# A helical minibinder against a Pelagibacterium RNA methyltransferase

We started with a 76-residue minibinder of three helices, set against an RNA methyltransferase from Pelagibacterium, or possibly one domain of it. Structures and effects on binding were all computed, and none was measured.

The target sequence: MNQALEELAGRVRDYLSLKTPTVEKKMFGGICFMARGNMVAGVMKEGTLLARVGKDGMAAALLRPGCHEMDMQGRKMSGFVIVDGDVLEDDENLAEWLDISYAFASALPAK

The starting design: PSIEEEAKIIFEKYKGEIISLLMIHAFMSFFIFQLKRKLKGSEEGKKIVKRQEDIFEEALKLLDKYNKKEKKKKLQ

Co-folded model of the target and the binder:
Amino acid sequence: MNQALEELAGRVRDYLSLKTPTVEKKMFGGICFMARGNMVAGVMKEGTLLARVGKDGMAAALLRPGCHEMDMQGRKMSGFVIVDGDVLEDDENLAEWLDISYAFASALPAK
Amino acid sequence: PSIEEEAKIIFEKYKGEIISLLMIHAFMSFFIFQLKRKLKGSEEGKKIVKRQEDIFEEALKLLDKYNKKEKKKKLQ
Repeated sequence: MNQALEELAGRVRDYLSLKTPTVEKKMFGGICFMARGNMVAGVMKEGTLLARVGKDGMAAALLRPGCHEMDMQGRKMSGFVIVDGDVLEDDENLAEWLDISYAFASALPAK
Repeated sequence: PSIEEEAKIIFEKYKGEIISLLMIHAFMSFFIFQLKRKLKGSEEGKKIVKRQEDIFEEALKLLDKYNKKEKKKKLQ
């Protein structure tokens, strides 16, 4: 297991545990954090964060440092952004990202 | 292994899982993002990325068909 991935996963787990129970699923070399059947966040190799911000949250999220949109074969994954590990070394920045993701996910119906 | 064979492996792993197709698609896109960074856009790297994208797209097609069939069964 990638050490940067495990370290970030631990920080995400600890922070989200203050808000809600989560289930963790391994996917494509990363970890998906789910609450009530909905994805809140993901952690990937090299300590990057996948944050679910919702379609309406994309424009604001992309203005933040180290934030990227992603696509597959030119089709954008609207509602999701990737956040670089270097900007997440700051605990307050990580917490802000997780607050954004949790706010979106907590508004979704339980699955 | 062919694109179809690799796609079927992914399909079998995720069919019937509680994880939504949207979540699977998001993590596939994340994997592609990291692969592109690692390979830095060389011609060889572009071929590797294209092949992986083709595998993922075929797997998503298989999962979508499966989910639609399961939805019809529940409605009958």

The binder's second helix lay across the target's strands, with binder F27 reaching in among target M27, C32, M39 and L50. The first helix and the loop after it met the target around K25, M27 and F28, while the third helix sat against target M72 and Q73. Every change I describe was made in the binder, on the running best, which at first was this design.

## The central helix and its flanks

The first step combined A26E, F27Y, F30M and R37Y. A26 had touched target M77 and F80, F27 had filled its pocket, F30 had met target M44 and I82, and R37 had bonded to target H68 and D84. Engineered into the running best, these changes were predicted to loosen binding greatly. No reliable pose emerged. A charge in a greasy spot and a lost salt bridge were both plausible causes.

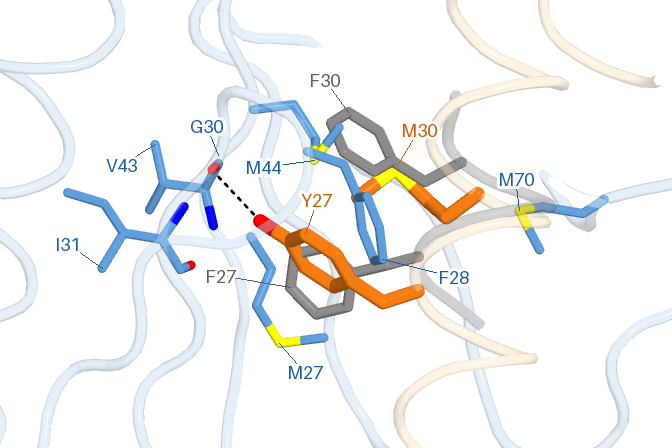
F27Y and F30M near target M27, F28, I31 and M44, with old side chains in gray, new ones in orange and target residues in blue. Throughout, dashed lines are the polar contacts of just the one model drawn; only those that persist from model to model count as bonds in the text.

Next came I18A, I19V, F27Y and F56Y. I18 had no steady partner, I19 lay on target K25 and M27, F27 sat in its pocket, and F56 touched target F28 and M72. With the running best as the baseline, predicted affinity stayed about level, and the set was not kept. Y27 added hydrogen bonds to the target backbone at I31, C32 and V43, V19 traded target M27 for M34, and Y56 retained its partners. The pocket apparently had room for a hydroxyl.

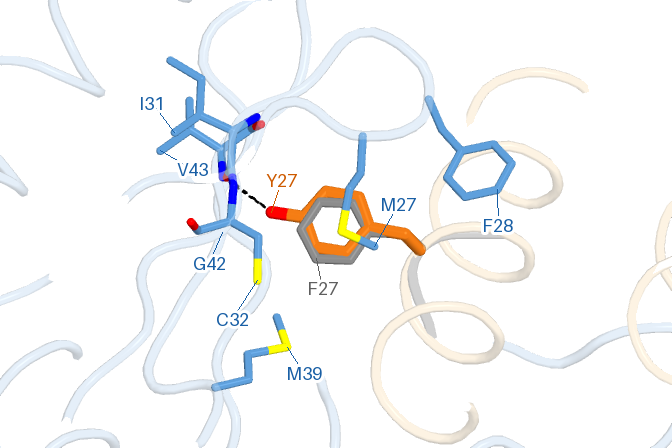
F27Y among target M27, I31, C32, M39 and V43.

Then we had I19L, F33L, E53K and E57G. Besides the contacts of I19, this involved F33 on target H68, M70 and I82, E53 on target Q73, and E57 on target M72 and Q73. For this binder, the combination was expected to hinder binding badly. L19 added target M34, but L33 held only I82, G57 had no steady contact, and the salt bridge from binder K36 to target D71 disappeared. K53 still bonded to Q73. A thinner grip along this edge may explain the loss.

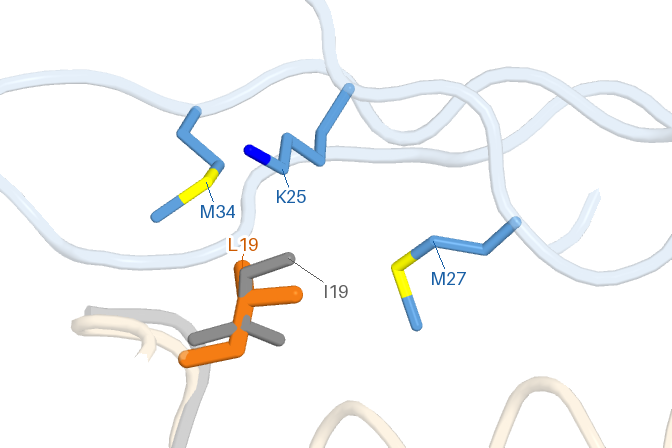
I19L beside target K25, M27 and M34.

S29I replaced a small serine tucked against target M70 and M77. Introduced into the running best, it loosened modelled binding sharply and left no trustworthy pose. Isoleucine branches right next to the backbone, so it may have crowded a close approach between helix and target.

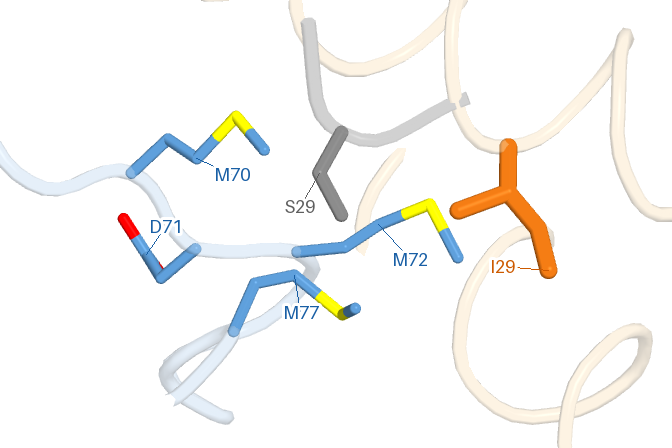
S29I, laid onto the earlier pose, near target M70, M72 and M77.

Y14F removed the hydroxyl from a first-helix ring resting on target M27 and F28. Relative to the running best, computed affinity held at baseline, and we stayed with tyrosine. The phenylalanine touched the same residues, although binder I24 and M28 each lost a contact. The ring seemed to matter more than its hydroxyl.

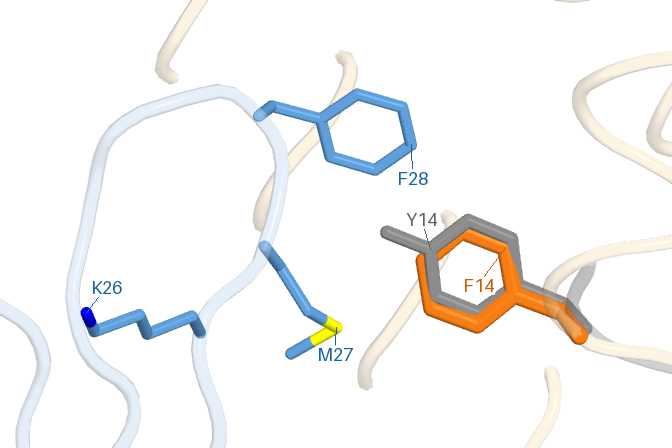
Y14F beside target K26, M27 and F28.

## The third helix and the loop around target Q73

E57M exchanged the glutamate lying against target M72 and Q73 for an uncharged chain. For this binder, that was predicted to hinder binding severely. The methionine touched target M72 and R75 but left Q73, and binder I10, F33 and Q34 lost contacts elsewhere. With the positive R75 nearby, an acid probably suited this spot better.

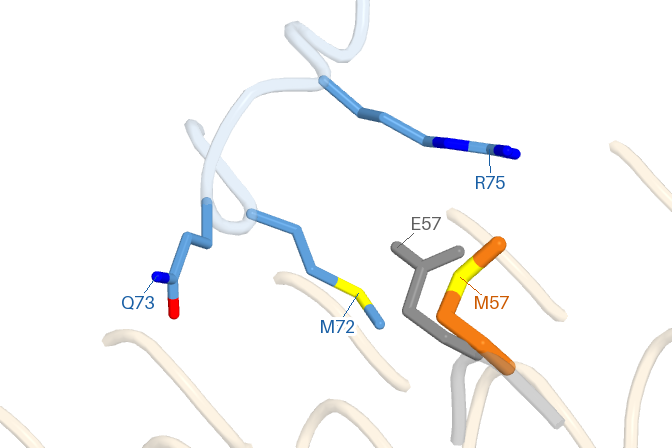
E57M near target M72, Q73 and R75.

One position along, E58L altered a residue with no steady target contact. Engineered into the running best, it loosened predicted binding drastically. No dependable pose was found, and the contacts offer no explanation.

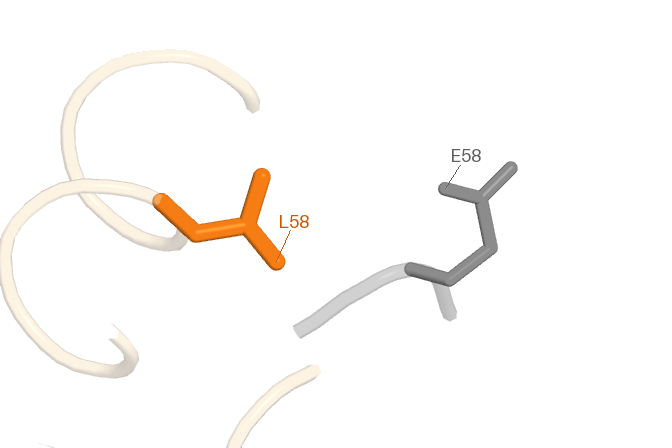
E58L, laid onto the earlier pose, with no target residue close enough to draw.

E53D shortened a glutamate that lay against target Q73 and hydrogen-bonded to its backbone. Against the running best, it lowered computed affinity steeply, and the binder had no convincing placement. The charge was unchanged, so I would infer that reach mattered here.

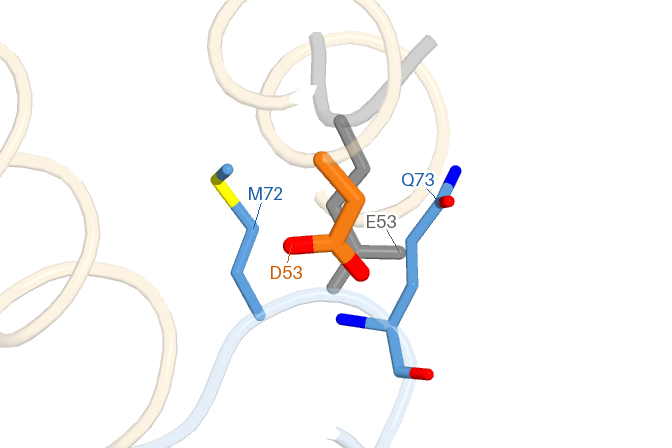
E53D, laid onto the earlier pose, beside target M72 and Q73.

The following step joined E53D with K36S, R37A and E57A. K36 and R37 had formed salt bridges with target D71 and D84, and both glutamates had met target Q73. For this binder, the set was expected to hinder binding heavily, and its pose was uncertain. Since E53D alone had done likewise, we learned little about the salt bridges.

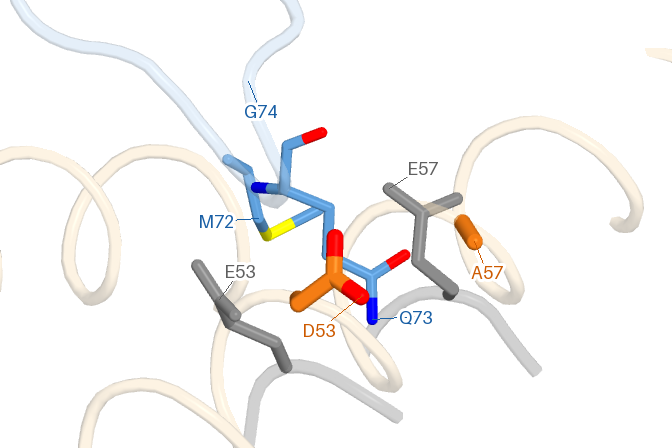
E53D and E57A, laid onto the earlier pose, near target M72, Q73 and G74.

## The face against the target's strands

Now consider I19V, H25V, S29V and K50E. I19 had rested on target K25 and M27, H25 on M77, and S29 on M70 and M77, while K50 only grazed target Q73. Built into the running best, these changes loosened modelled binding greatly, with no reliable pose. Valine at 29 branches as isoleucine does and may have caused similar crowding, though this step could not single it out.

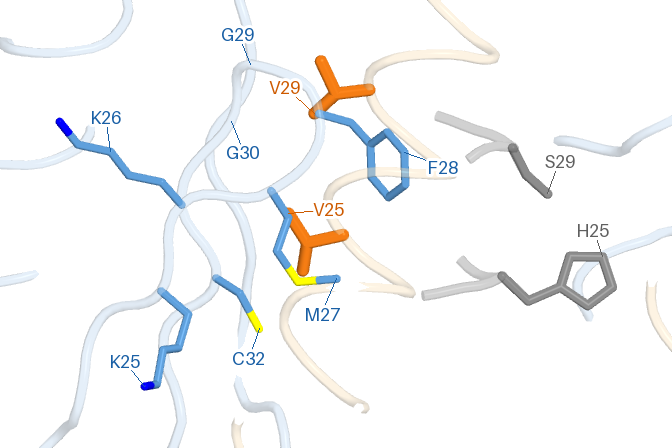
S29V and H25V, laid onto the earlier pose, with target K25, M27, F28 and C32.

L22Q, A26K, F30R and E53F came together. L22 and A26 had shared target M77 and F80, F30 had covered target M44 and I82, and E53 had bonded to target Q73. With the running best as the baseline, predicted affinity fell very far, and no credible pose remained. Long positive chains at 26 and 30 would probably be costly to bury on such a hydrophobic surface.

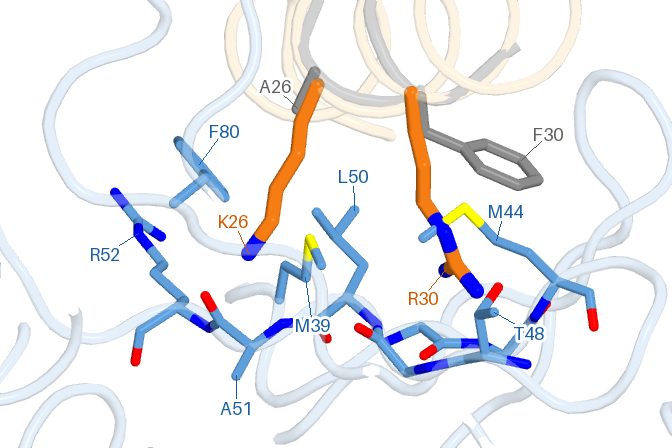
F30R and A26K, laid onto the earlier pose, near target M44, L50, R52 and F80.

Q34T shortened a glutamine that hydrogen-bonded to target T48 and the backbone of target K45. For this binder, it was computed to be roughly binding-neutral, and it was not kept. The threonine gave up those bonds and settled against target M44, as did binder F27. Packing may have made up for the lost polar contacts.

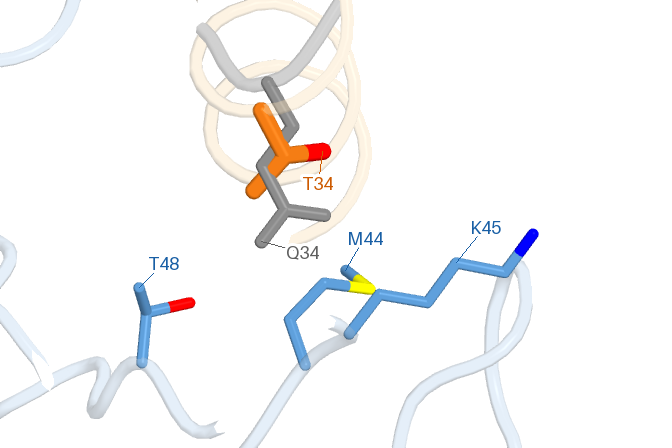
Q34T beside target M44, K45 and T48.

## The binder's loop and the rim of the site

I19V was then tried alone, trimming the loop residue that lay on target K25 and M27. Engineered into the running best, it tightened predicted binding and was carried forward. The valine retained both partners and added target M34. Perhaps the shorter chain let the loop sit more snugly, but leucine had also reached M34, so that contact need not be the whole reason. In the earlier combinations, the other changes may have masked the benefit.

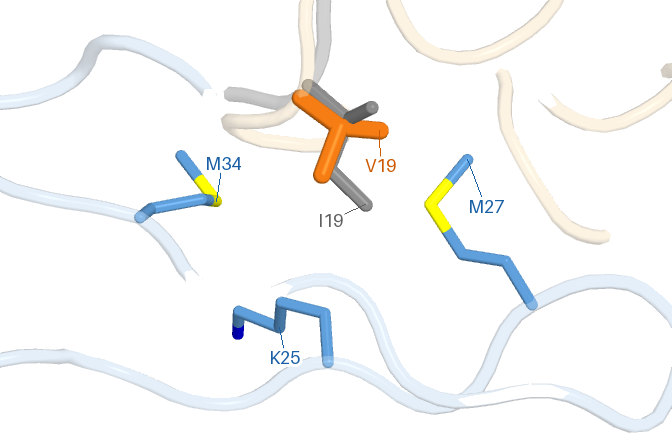
I19V beside target K25, M27 and M34.

On that new background came I10Y, M23L, E53Q and E57F. I10 had touched target F28, and M23 had touched target M34, N38 and M39. Both glutamates lay on target M72 and Q73, with E57 now also forming a salt bridge to R75. Compared with the running best, the set lowered expected affinity enormously and gave no settled pose. Losing the acid at 57 was one suspect, given E57M.

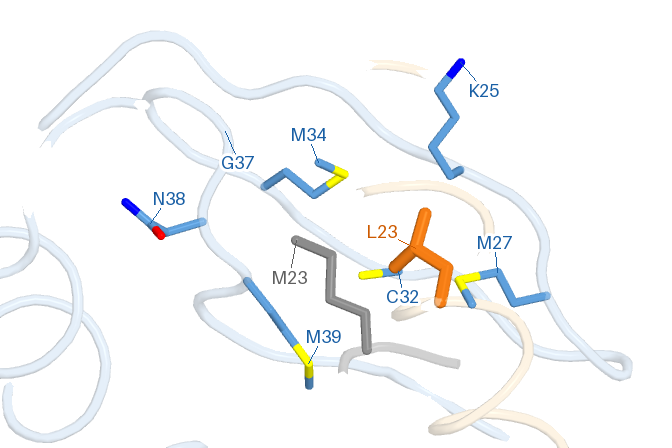
M23L, laid onto the earlier pose, near target M34, N38 and M39.

S20T, L22E, M23E and I24L reworked the entrance to the second helix. S20 had no steady partner, L22 lay on target M77 and F80, M23 on target M34, N38 and M39, and I24 on target M27 and F28. For this binder, the group was predicted to help binding, and it became the running best with V19 retained.

Both new glutamates formed salt bridges with target R52, and E23 also paired with target K111 and bonded to the backbone of M39. T20 and binder I18 now met K111, while L24 held only target F28. The likely gain came from matching positive charges at the rim, although this step alone could not divide the credit.

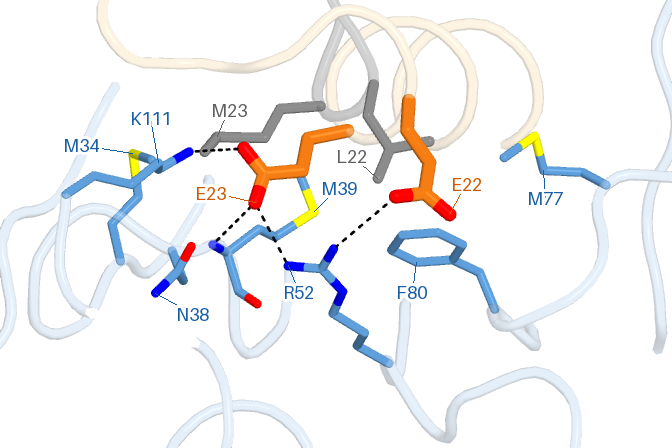
M23E and L22E near target M39, R52, F80 and K111.

## The edges of the central helix and its neighbor

S29F put a ring in place of the serine, which by now touched only target M70. Introduced into the running best, it plainly loosened modelled binding. The ring spread over target M70, D71, M72, R75, K76 and M77, so extra contact was no guarantee of improvement. As with isoleucine and valine, bulk here probably disturbed the fit.

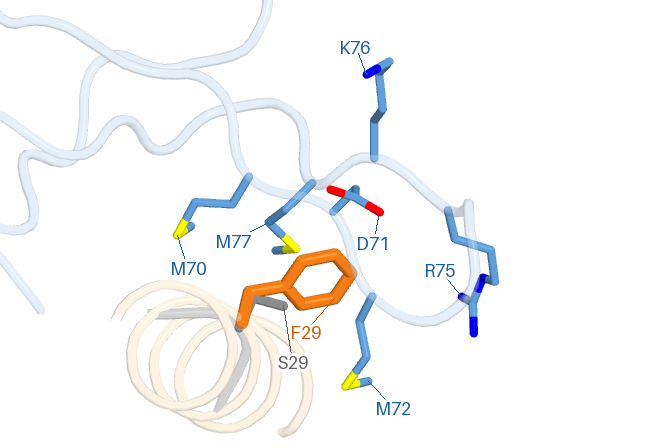
S29F against target M70, D71, M72, R75, K76 and M77.

E23Q removed the charge, while keeping the length, of the residue paired with target R52 and K111. With the running best as the baseline, it lowered predicted affinity sharply. The glutamine still touched target M39 and bonded to the backbone of G37, but both salt bridges vanished, and binder I18 lost its hold on target G37 and K111. This single change argued that the charge at 23 anchored the rim.

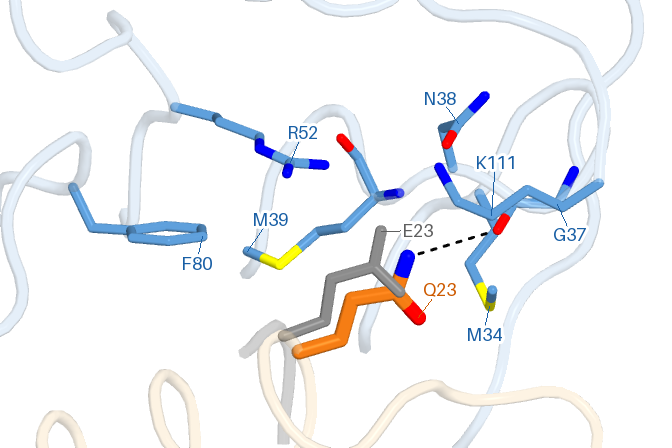
E23Q near target G37, M39, R52 and K111.

E57D shortened the glutamate that lay on target M72 and Q73 and paired with R75. For this binder, it was computed to be about binding-neutral, and the glutamate stayed. The aspartate made only a hydrogen bond to Q73. Set beside E57M, this suggested that an acidic group mattered more than the particular salt bridge.

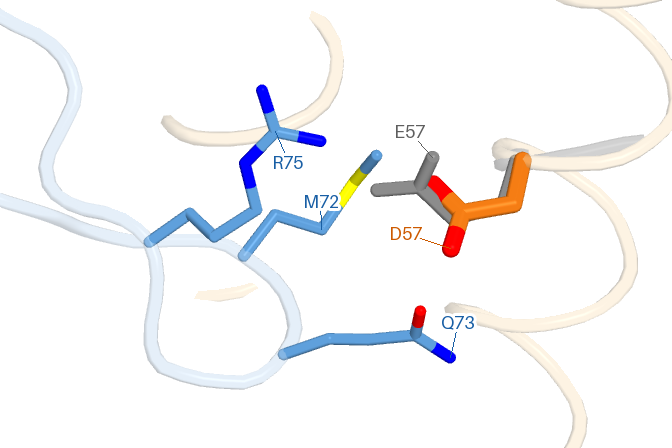
E57D near target M72, Q73 and R75.

## What this target wants from a binder

The best design carried I19V, S20T, L22E, M23E and I24L. It had a confidently modelled interface and was predicted to bind better than the start.

Its sequence: PSIEEEAKIIFEKYKGEIVTLEELHAFMSFFIFQLKRKLKGSEEGKKIVKRQEDIFEEALKLLDKYNKKEKKKKLQ

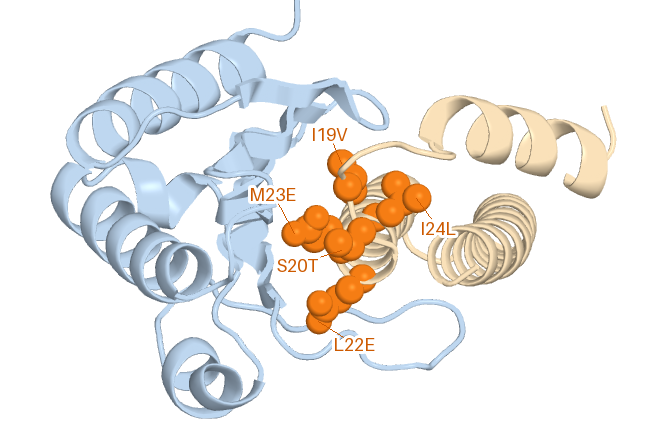
The whole final complex, with the target in pale blue, the binder in pale orange and side chains that differ from the start as orange spheres.

The predictions favored a hydrophobic center, with binder F27 and F30 on the target's strands and Y14 and F56 against target F28. Phenylalanine was tolerated at 14, as was tyrosine at 27 and 56 within one combination. Valine suited the binder's loop at 19, and position 34 accepted glutamine or threonine.

Around that center, they favored acids: above all binder E23 facing target R52 and K111, with E22 alongside, a full-length glutamate at 53 for target Q73, and either acid at 57. Binder K36 and R37 paired with target D71 and D84, though neither was tested alone.

They argued against enlarging binder S29, shortening E53, or removing the charge at 23 or 57. Charges at 26 and 30 looked risky, although they were only tried in groups. And E58L was a reminder that a residue with no steady target contact could still matter greatly to predicted binding.